# Designing a nanobody against gamma-glutamylcyclotransferase

The target is a gamma-glutamylcyclotransferase from Planctomycetota: MKPLLAVYGLLRRGERLSGILRESRLLETTTLPGFDLYDLGDYPAAVPGTGGITVEVYELPGDSLLALLDEAEGVHEVPPLYRRERVGEWHLYLYARPLVGSPRIPSGDWLA

The starting nanobody, numbered sequentially along its chain: EVQLVESGGGLVQAGGSLRLSCVASGITFSGNLLAWYRQPPGNERDWVATIISSKTFYADSVKGRFTVSRDNAKNTLYLQMNSLEPEDTATYYCWDYRNNIWGQGTLVTVSS

This is the structural model for those sequences.
Amino acid sequence: MKPLLAVYGLLRRGERLSGILRESRLLETTTLPGFDLYDLGDYPAAVPGTGGITVEVYELPGDSLLALLDEAEGVHEVPPLYRRERVGEWHLYLYARPLVGSPRIPSGDWLA
Amino acid sequence: EVQLVESGGGLVQAGGSLRLSCVASGITFSGNLLAWYRQPPGNERDWVATIISSKTFYADSVKGRFTVSRDNAKNTLYLQMNSLEPEDTATYYCWDYRNNIWGQGTLVTVSS
């Protein structure tokens, strides 16, 4: 089964990392409740919360791309930069480091 | 201080080849997402290629002609450019995702 990934930051269409998803299929753009979005200056951080975040959901060609993204997102570092979680059937990268002074993005939409 | 320095640019005839290098100081490339971008004169910066671990991704315009690679022991990212065309004329930049830093660029001019 092909994995599903919800993205909210640099992997979104037109953003700096979107080229990695060129062979993936965009299924939908929607709001995912239960998360807050923060502005780290260079890229966003989603964490569990009471708000909503705008996500683009992609069907990836396979698990090998997901493993590469884990490396790029620092999932295996100590402490990890992001951790990968499941929300229903979707994979989602959640920021795993302190948010020290980072401003909240009230819209939940990195592109807005 | 963390720096990326590109080199290897220059003037080359159409059909020719160049190899660009990007040497990092103050950081280690291993396990990171690295990319090449280019900015043609008077245009926006365009994605060229990305490498994560040993997996590579290319823009359609360069696929089959350019090869991105890295040598972790030398902390160096490479771009081998073959079959160069005048539309490849641009300033080429390397980018380190983890630290969100760019090099200063190296100019490639392809004459007809």

All structures and outcomes here are model predictions, untested by experiment.

## Contacts across the CDR loops

The first trial makes three changes to the nanobody: G31V, F57Y and Y97F. G31 in CDR1 grazes target E71, F57 in CDR2 rests on target I20 and L65, and Y97 in CDR3 lies against target L10, L17 and E73, hydrogen bonding to E73. The variant scores far below the start and is dropped. It cannot be placed reliably on the target, and no single change can be blamed.

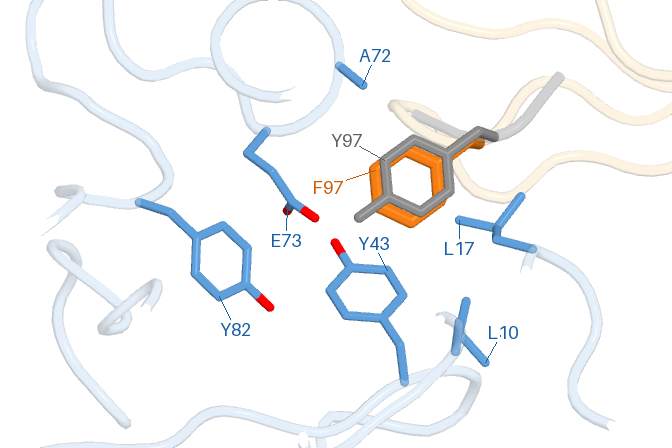
Y97F near target L10, L17 and E73, with the old side chain gray, the new one orange and the target blue. Only one of the repeated predictions is pictured each time, with dashes for its possible hydrogen bonds; only those that persist from model to model count as bonds in the text.

Next is N100F in CDR3, where the asparagine hydrogen bonds to target R16 and D42. Computed binding goes up, making this the current lead. The phenylalanine gives up those bonds but lies against target L10, R16, D42 and Y43, and the broader packing probably outweighs the loss. Elsewhere, nanobody S53 gains a hydrogen bond to target E71.

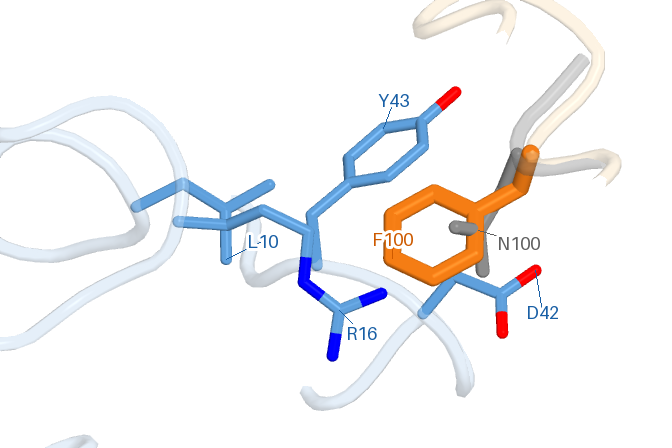
N100F beside target L10, R16, D42 and Y43.

## CDR2 and its neighbors

S53D replaces that CDR2 serine, the partner of target E71. The change is predicted to destabilize the complex severely, and no dependable binding mode emerges. A carboxylate so close to a glutamate is likely to be repelled.

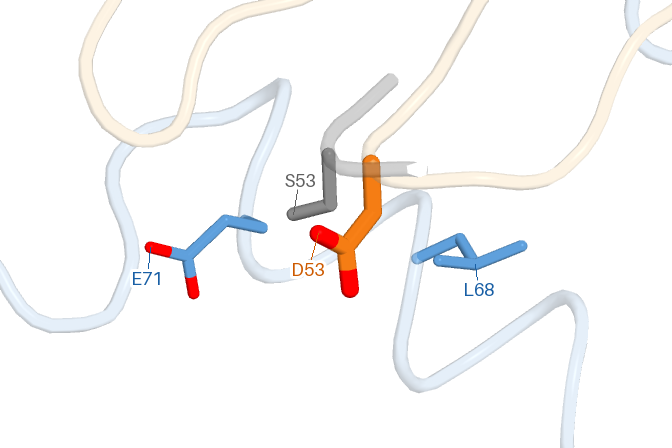
S53D near target L68 and E71.

The following trial combines L33W, I52V and F100N. L33 in CDR1 touches target L17 and A72, I52 in CDR2 covers target I20, L68 and A72, and F100 meets target L10, R16, D42 and Y43. The result scores far below the current lead, with its position on the target uncertain. Crowding by tryptophan, a gap left by valine and the lost phenylalanine could each contribute.

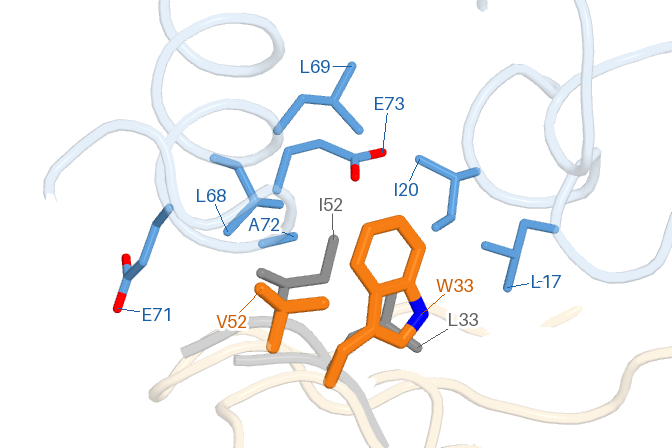
L33W and I52V near target L17, I20, L68 and A72.

K55G removes a CDR2 side chain that leans on target L68. Computed binding goes down sharply. The glycine makes no lasting contact and the nanobody docks differently, suggesting that the lysine helps position this version of the loop.

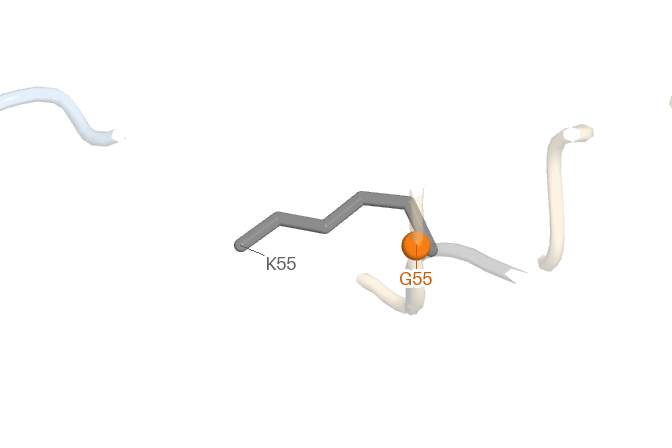
K55G, with the old binder laid onto the new pose.

F57Y, Y58H and R98Y are then tried together. F57 sits on target I20 and L65, while Y58 only brushes target R22. R98 in CDR3 forms a salt bridge with target E77 and touches L81, though it lies near the target's positive R97. The trio is predicted to destabilize the complex greatly and yields no trustworthy pose. Losing the salt bridge may matter, but its cost is not isolated.

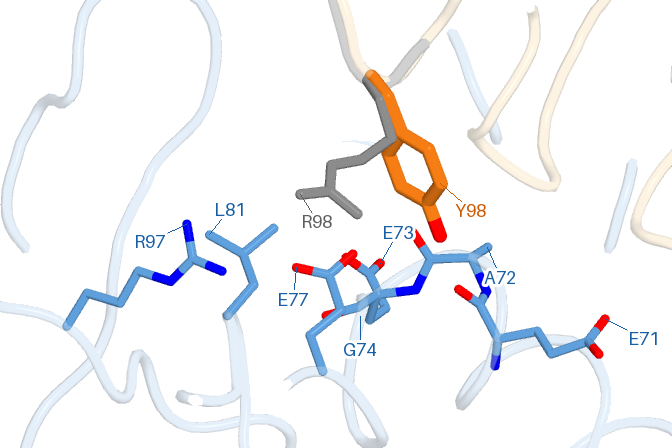
R98Y near target E77, L81 and R97, with the variant laid onto the earlier design's pose.

## The rim of the interface

G31R puts a long, positive side chain where the current lead has no persistent contact. It scores below the lead. The arginine forms a salt bridge with target E71, while nanobody S53 loses its hydrogen bond to that residue. The two may compete, though the contacts do not fully explain the drop.

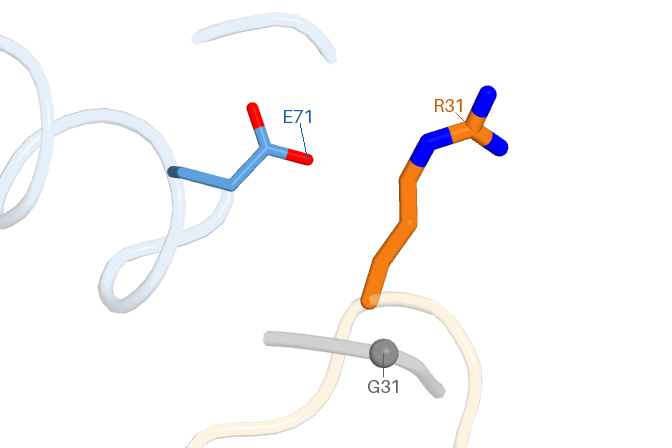
G31R beside target E71.

N99Y alters a CDR3 residue with no regular partner on the target. Computed binding is essentially unchanged, so the lead stays. The tyrosine finds no partner either. Nanobody S53 again loses its hydrogen bond, which suggests that this bond is worth little.

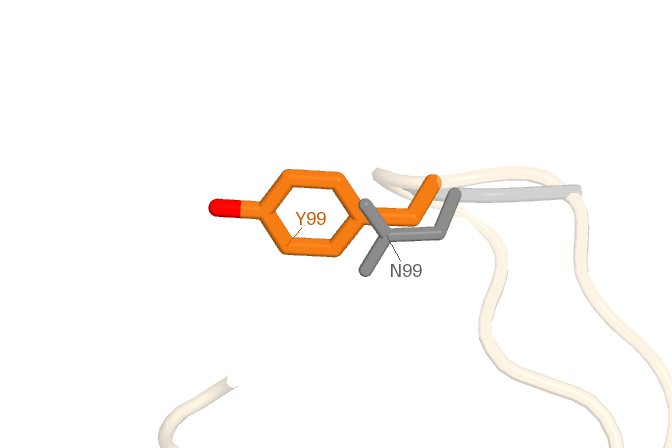
N99Y, with no target residue close enough to draw.

## The nonpolar patches and their edges

F57Y, this time alone, adds a hydroxyl to the ring resting on target I20 and L65. Computed binding goes down steeply. The tyrosine keeps I20 but loses L65, and the S53 hydrogen bond disappears. A polar group probably fits poorly among these nonpolar helix residues, and this change could suffice to explain both earlier combinations containing it.

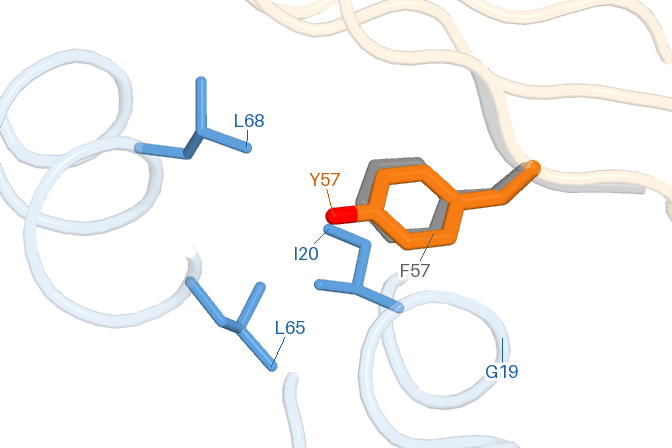
F57Y among target G19, I20, L65 and L68.

Y97T shortens the residue that spans target L10, L17 and E73. The variant scores far below the current lead and has no well-defined pose. Threonine retains a hydroxyl but probably lacks the reach to cover the leucines and bond to E73.

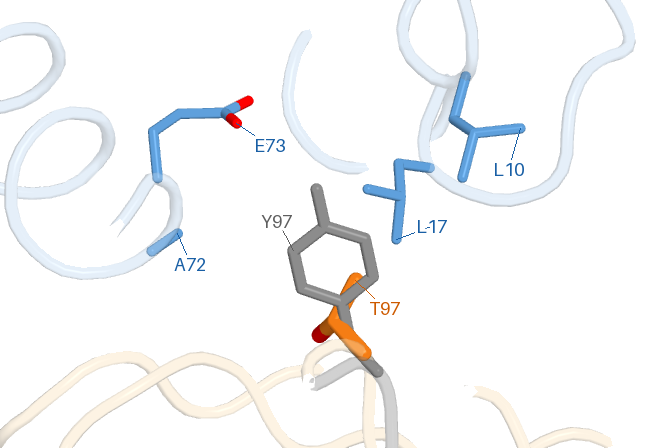
Y97T near target L10, L17, A72 and E73.

S30N changes a CDR1 serine that makes no sustained contact. It scores level with the lead and is not kept. The asparagine also stays clear of the target, and the S53 hydrogen bond once more vanishes without evident cost.

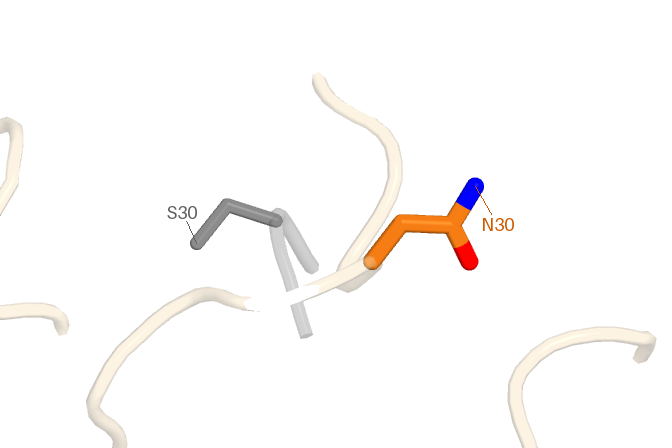
S30N, with no target residue within drawing range.

Y97L offers a purely nonpolar replacement for the tyrosine on target L10, L17 and E73. It is predicted to destabilize the complex heavily, leaving the docking unresolved. Hydrophobicity alone seems insufficient here, since leucine has neither the broad ring nor a hydrogen bond donor for E73.

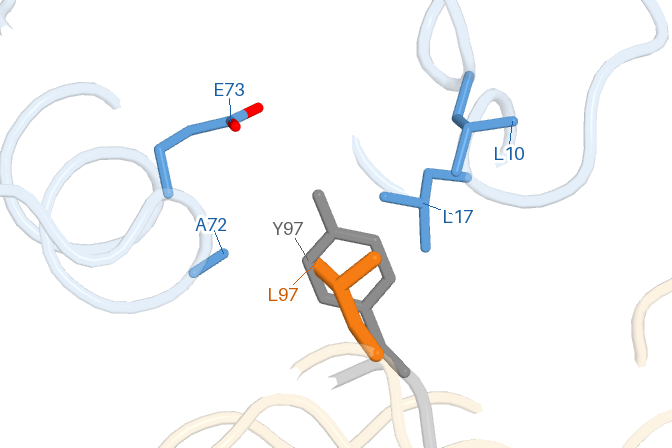
Y97L near target L10, L17, A72 and E73.

I52Q puts an amide in place of the isoleucine covering target I20, L68 and A72. Computed binding goes down by a wide margin, and no convincing pose is found. Burying a polar group against this nonpolar surface is probably costly.

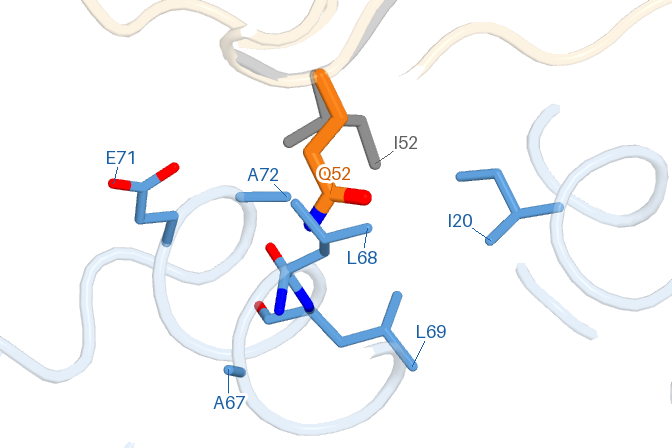
I52Q near target I20, L68 and A72, with the variant laid onto the earlier design's pose.

## Facing the helix around target L68 and E71

S53E swaps the serine bonded to target E71 for a longer, acidic residue. It scores far below the current lead. The glutamate reaches target L68 and E71 but brings two negative charges together. As with aspartate, repulsion is the likely cause.

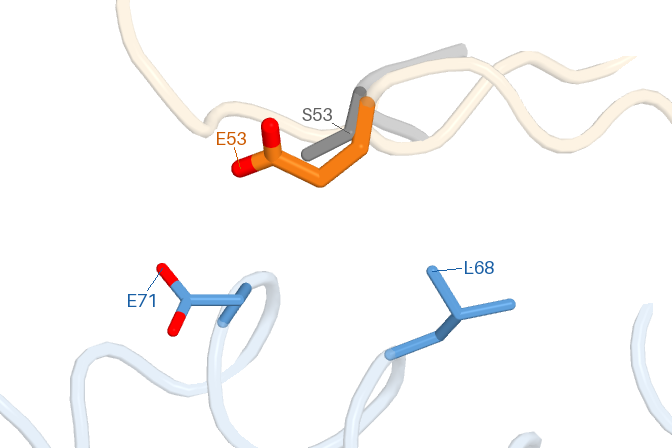
S53E beside target L68 and E71.

G31R, S53L and S54D arrive together. Of the old residues, only S53 engages the target consistently, through its hydrogen bond to E71. The combination is predicted to stabilize the complex and becomes the current lead. R31 forms a salt bridge with target E71, L53 lies against target L68 and E71, and D54 makes no stable contact. Nanobody Y97 also picks up target A72. Leucine may supply packing without repulsion while leaving E71 free for the arginine, but the credit belongs to the set, especially as G31R alone lowered computed binding.

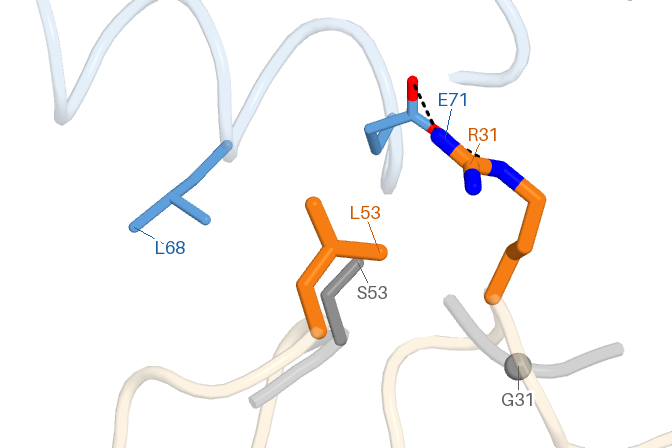
S53L and G31R beside target L68 and E71.

K55G is now tried on this lead, again removing the lysine that touches target L68. Computed binding goes up, and the change is carried forward. The glycine hardly reaches L68, but nanobody F57 now packs there. Nanobody I52 gains target A72 as Y97 loses it, and framework K63 forms a salt bridge with target E23. The same change was very costly earlier, so context matters. Perhaps L53 now holds L68, letting a flexible glycine help the loop settle.

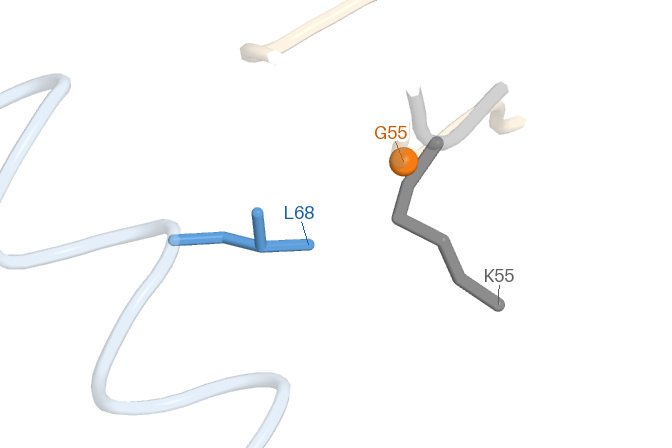
K55G beside target L68.

## CDR3 near target E73 and E77

Y97D places an acid where tyrosine touches target L10 and L17 and hydrogen bonds to E73. The variant scores below the current lead. Aspartate keeps only L17. Nanobody L33 and I52 lose target A72, with I52 gaining E71, and T50 loses target I20. A short, negative side chain probably suits neither the leucines nor the nearby glutamate.

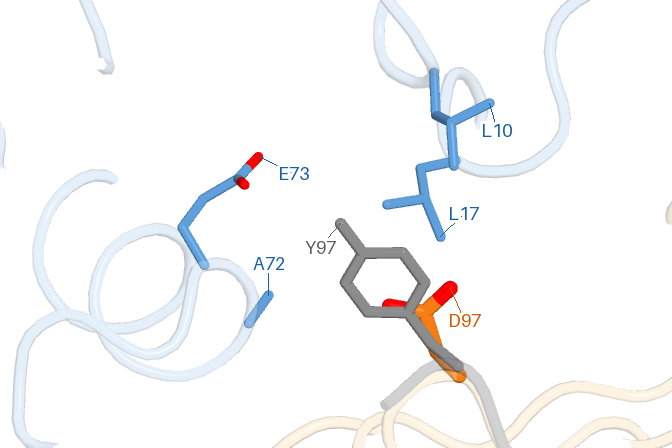
Y97D near target L10, L17, A72 and E73.

Another trial joins G55Q, Y97K and R98S. G55 skims target L68, Y97 spans target L10, L17 and E73, and R98 pairs with target E77 and touches L81. Together the changes are predicted to destabilize the complex strongly. Q55 packs against target L68, and S98 hydrogen bonds to target E77. K97 touches target L17 and Y43, forms a salt bridge with E73 and makes backbone-mediated hydrogen bonds with Y43 and A72. Meanwhile, nanobody W95 and I52 gain contacts as R31, W47 and T50 lose some. The new polar bonds apparently do not repay what is lost, though the individual costs cannot be separated.

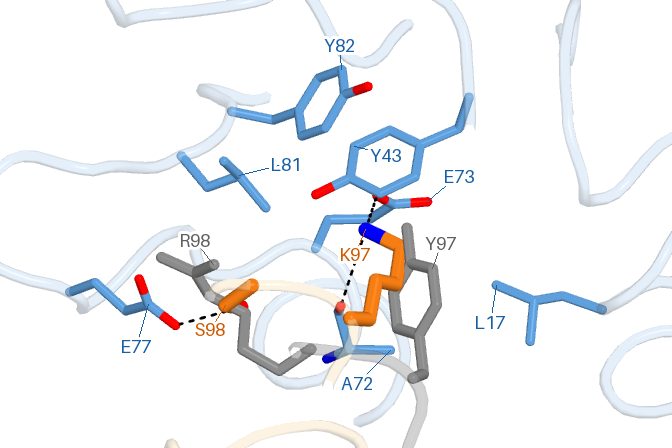
Y97K and R98S among target L17, Y43, A72, E73, E77 and L81.

## What the target wants

The best design carries G31R, S53L, S54D, K55G and N100F. It scores far above the start and has a confidently modelled interface: EVQLVESGGGLVQAGGSLRLSCVASGITFSRNLLAWYRQPPGNERDWVATIILDGTFYADSVKGRFTVSRDNAKNTLYLQMNSLEPEDTATYYCWDYRNFIWGQGTLVTVSS

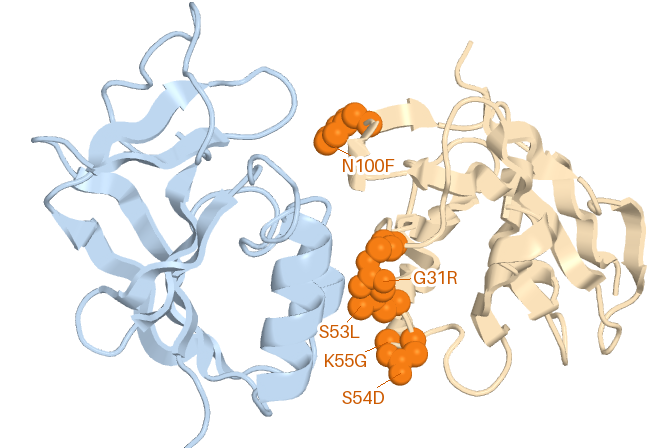
The final complex, with the target pale blue, the binder pale orange and side chains that differ from the start as orange spheres.

The predictions favor nonpolar cover for the target's helices, with nanobody I52, L53 and F57 against target I20, L65, L68 and A72. In CDR3 they favor aromatic rings: F100 on target L10, D42 and Y43, and Y97 across target L10 and L17 with a hydrogen bond to E73. Nanobody L33, Y37, W47, T50, W95 and W102 complete the surface around target R16, L17 and I20, though none is tested alone.

Opposite charges pair up around this core, with nanobody R31, D60, K63 and R98 meeting target E71, R22, E23 and E77, respectively. A new salt bridge does not by itself guarantee better computed binding. R31 helps, if at all, only alongside L53 and D54, and G55 is favored only once all three are present.

The predictions argue against acids at nanobody position 53, glutamine at 52, an added hydroxyl at 57 and smaller side chains at 97. The changes tried at positions 30 and 99, which stay clear of the target, make little difference.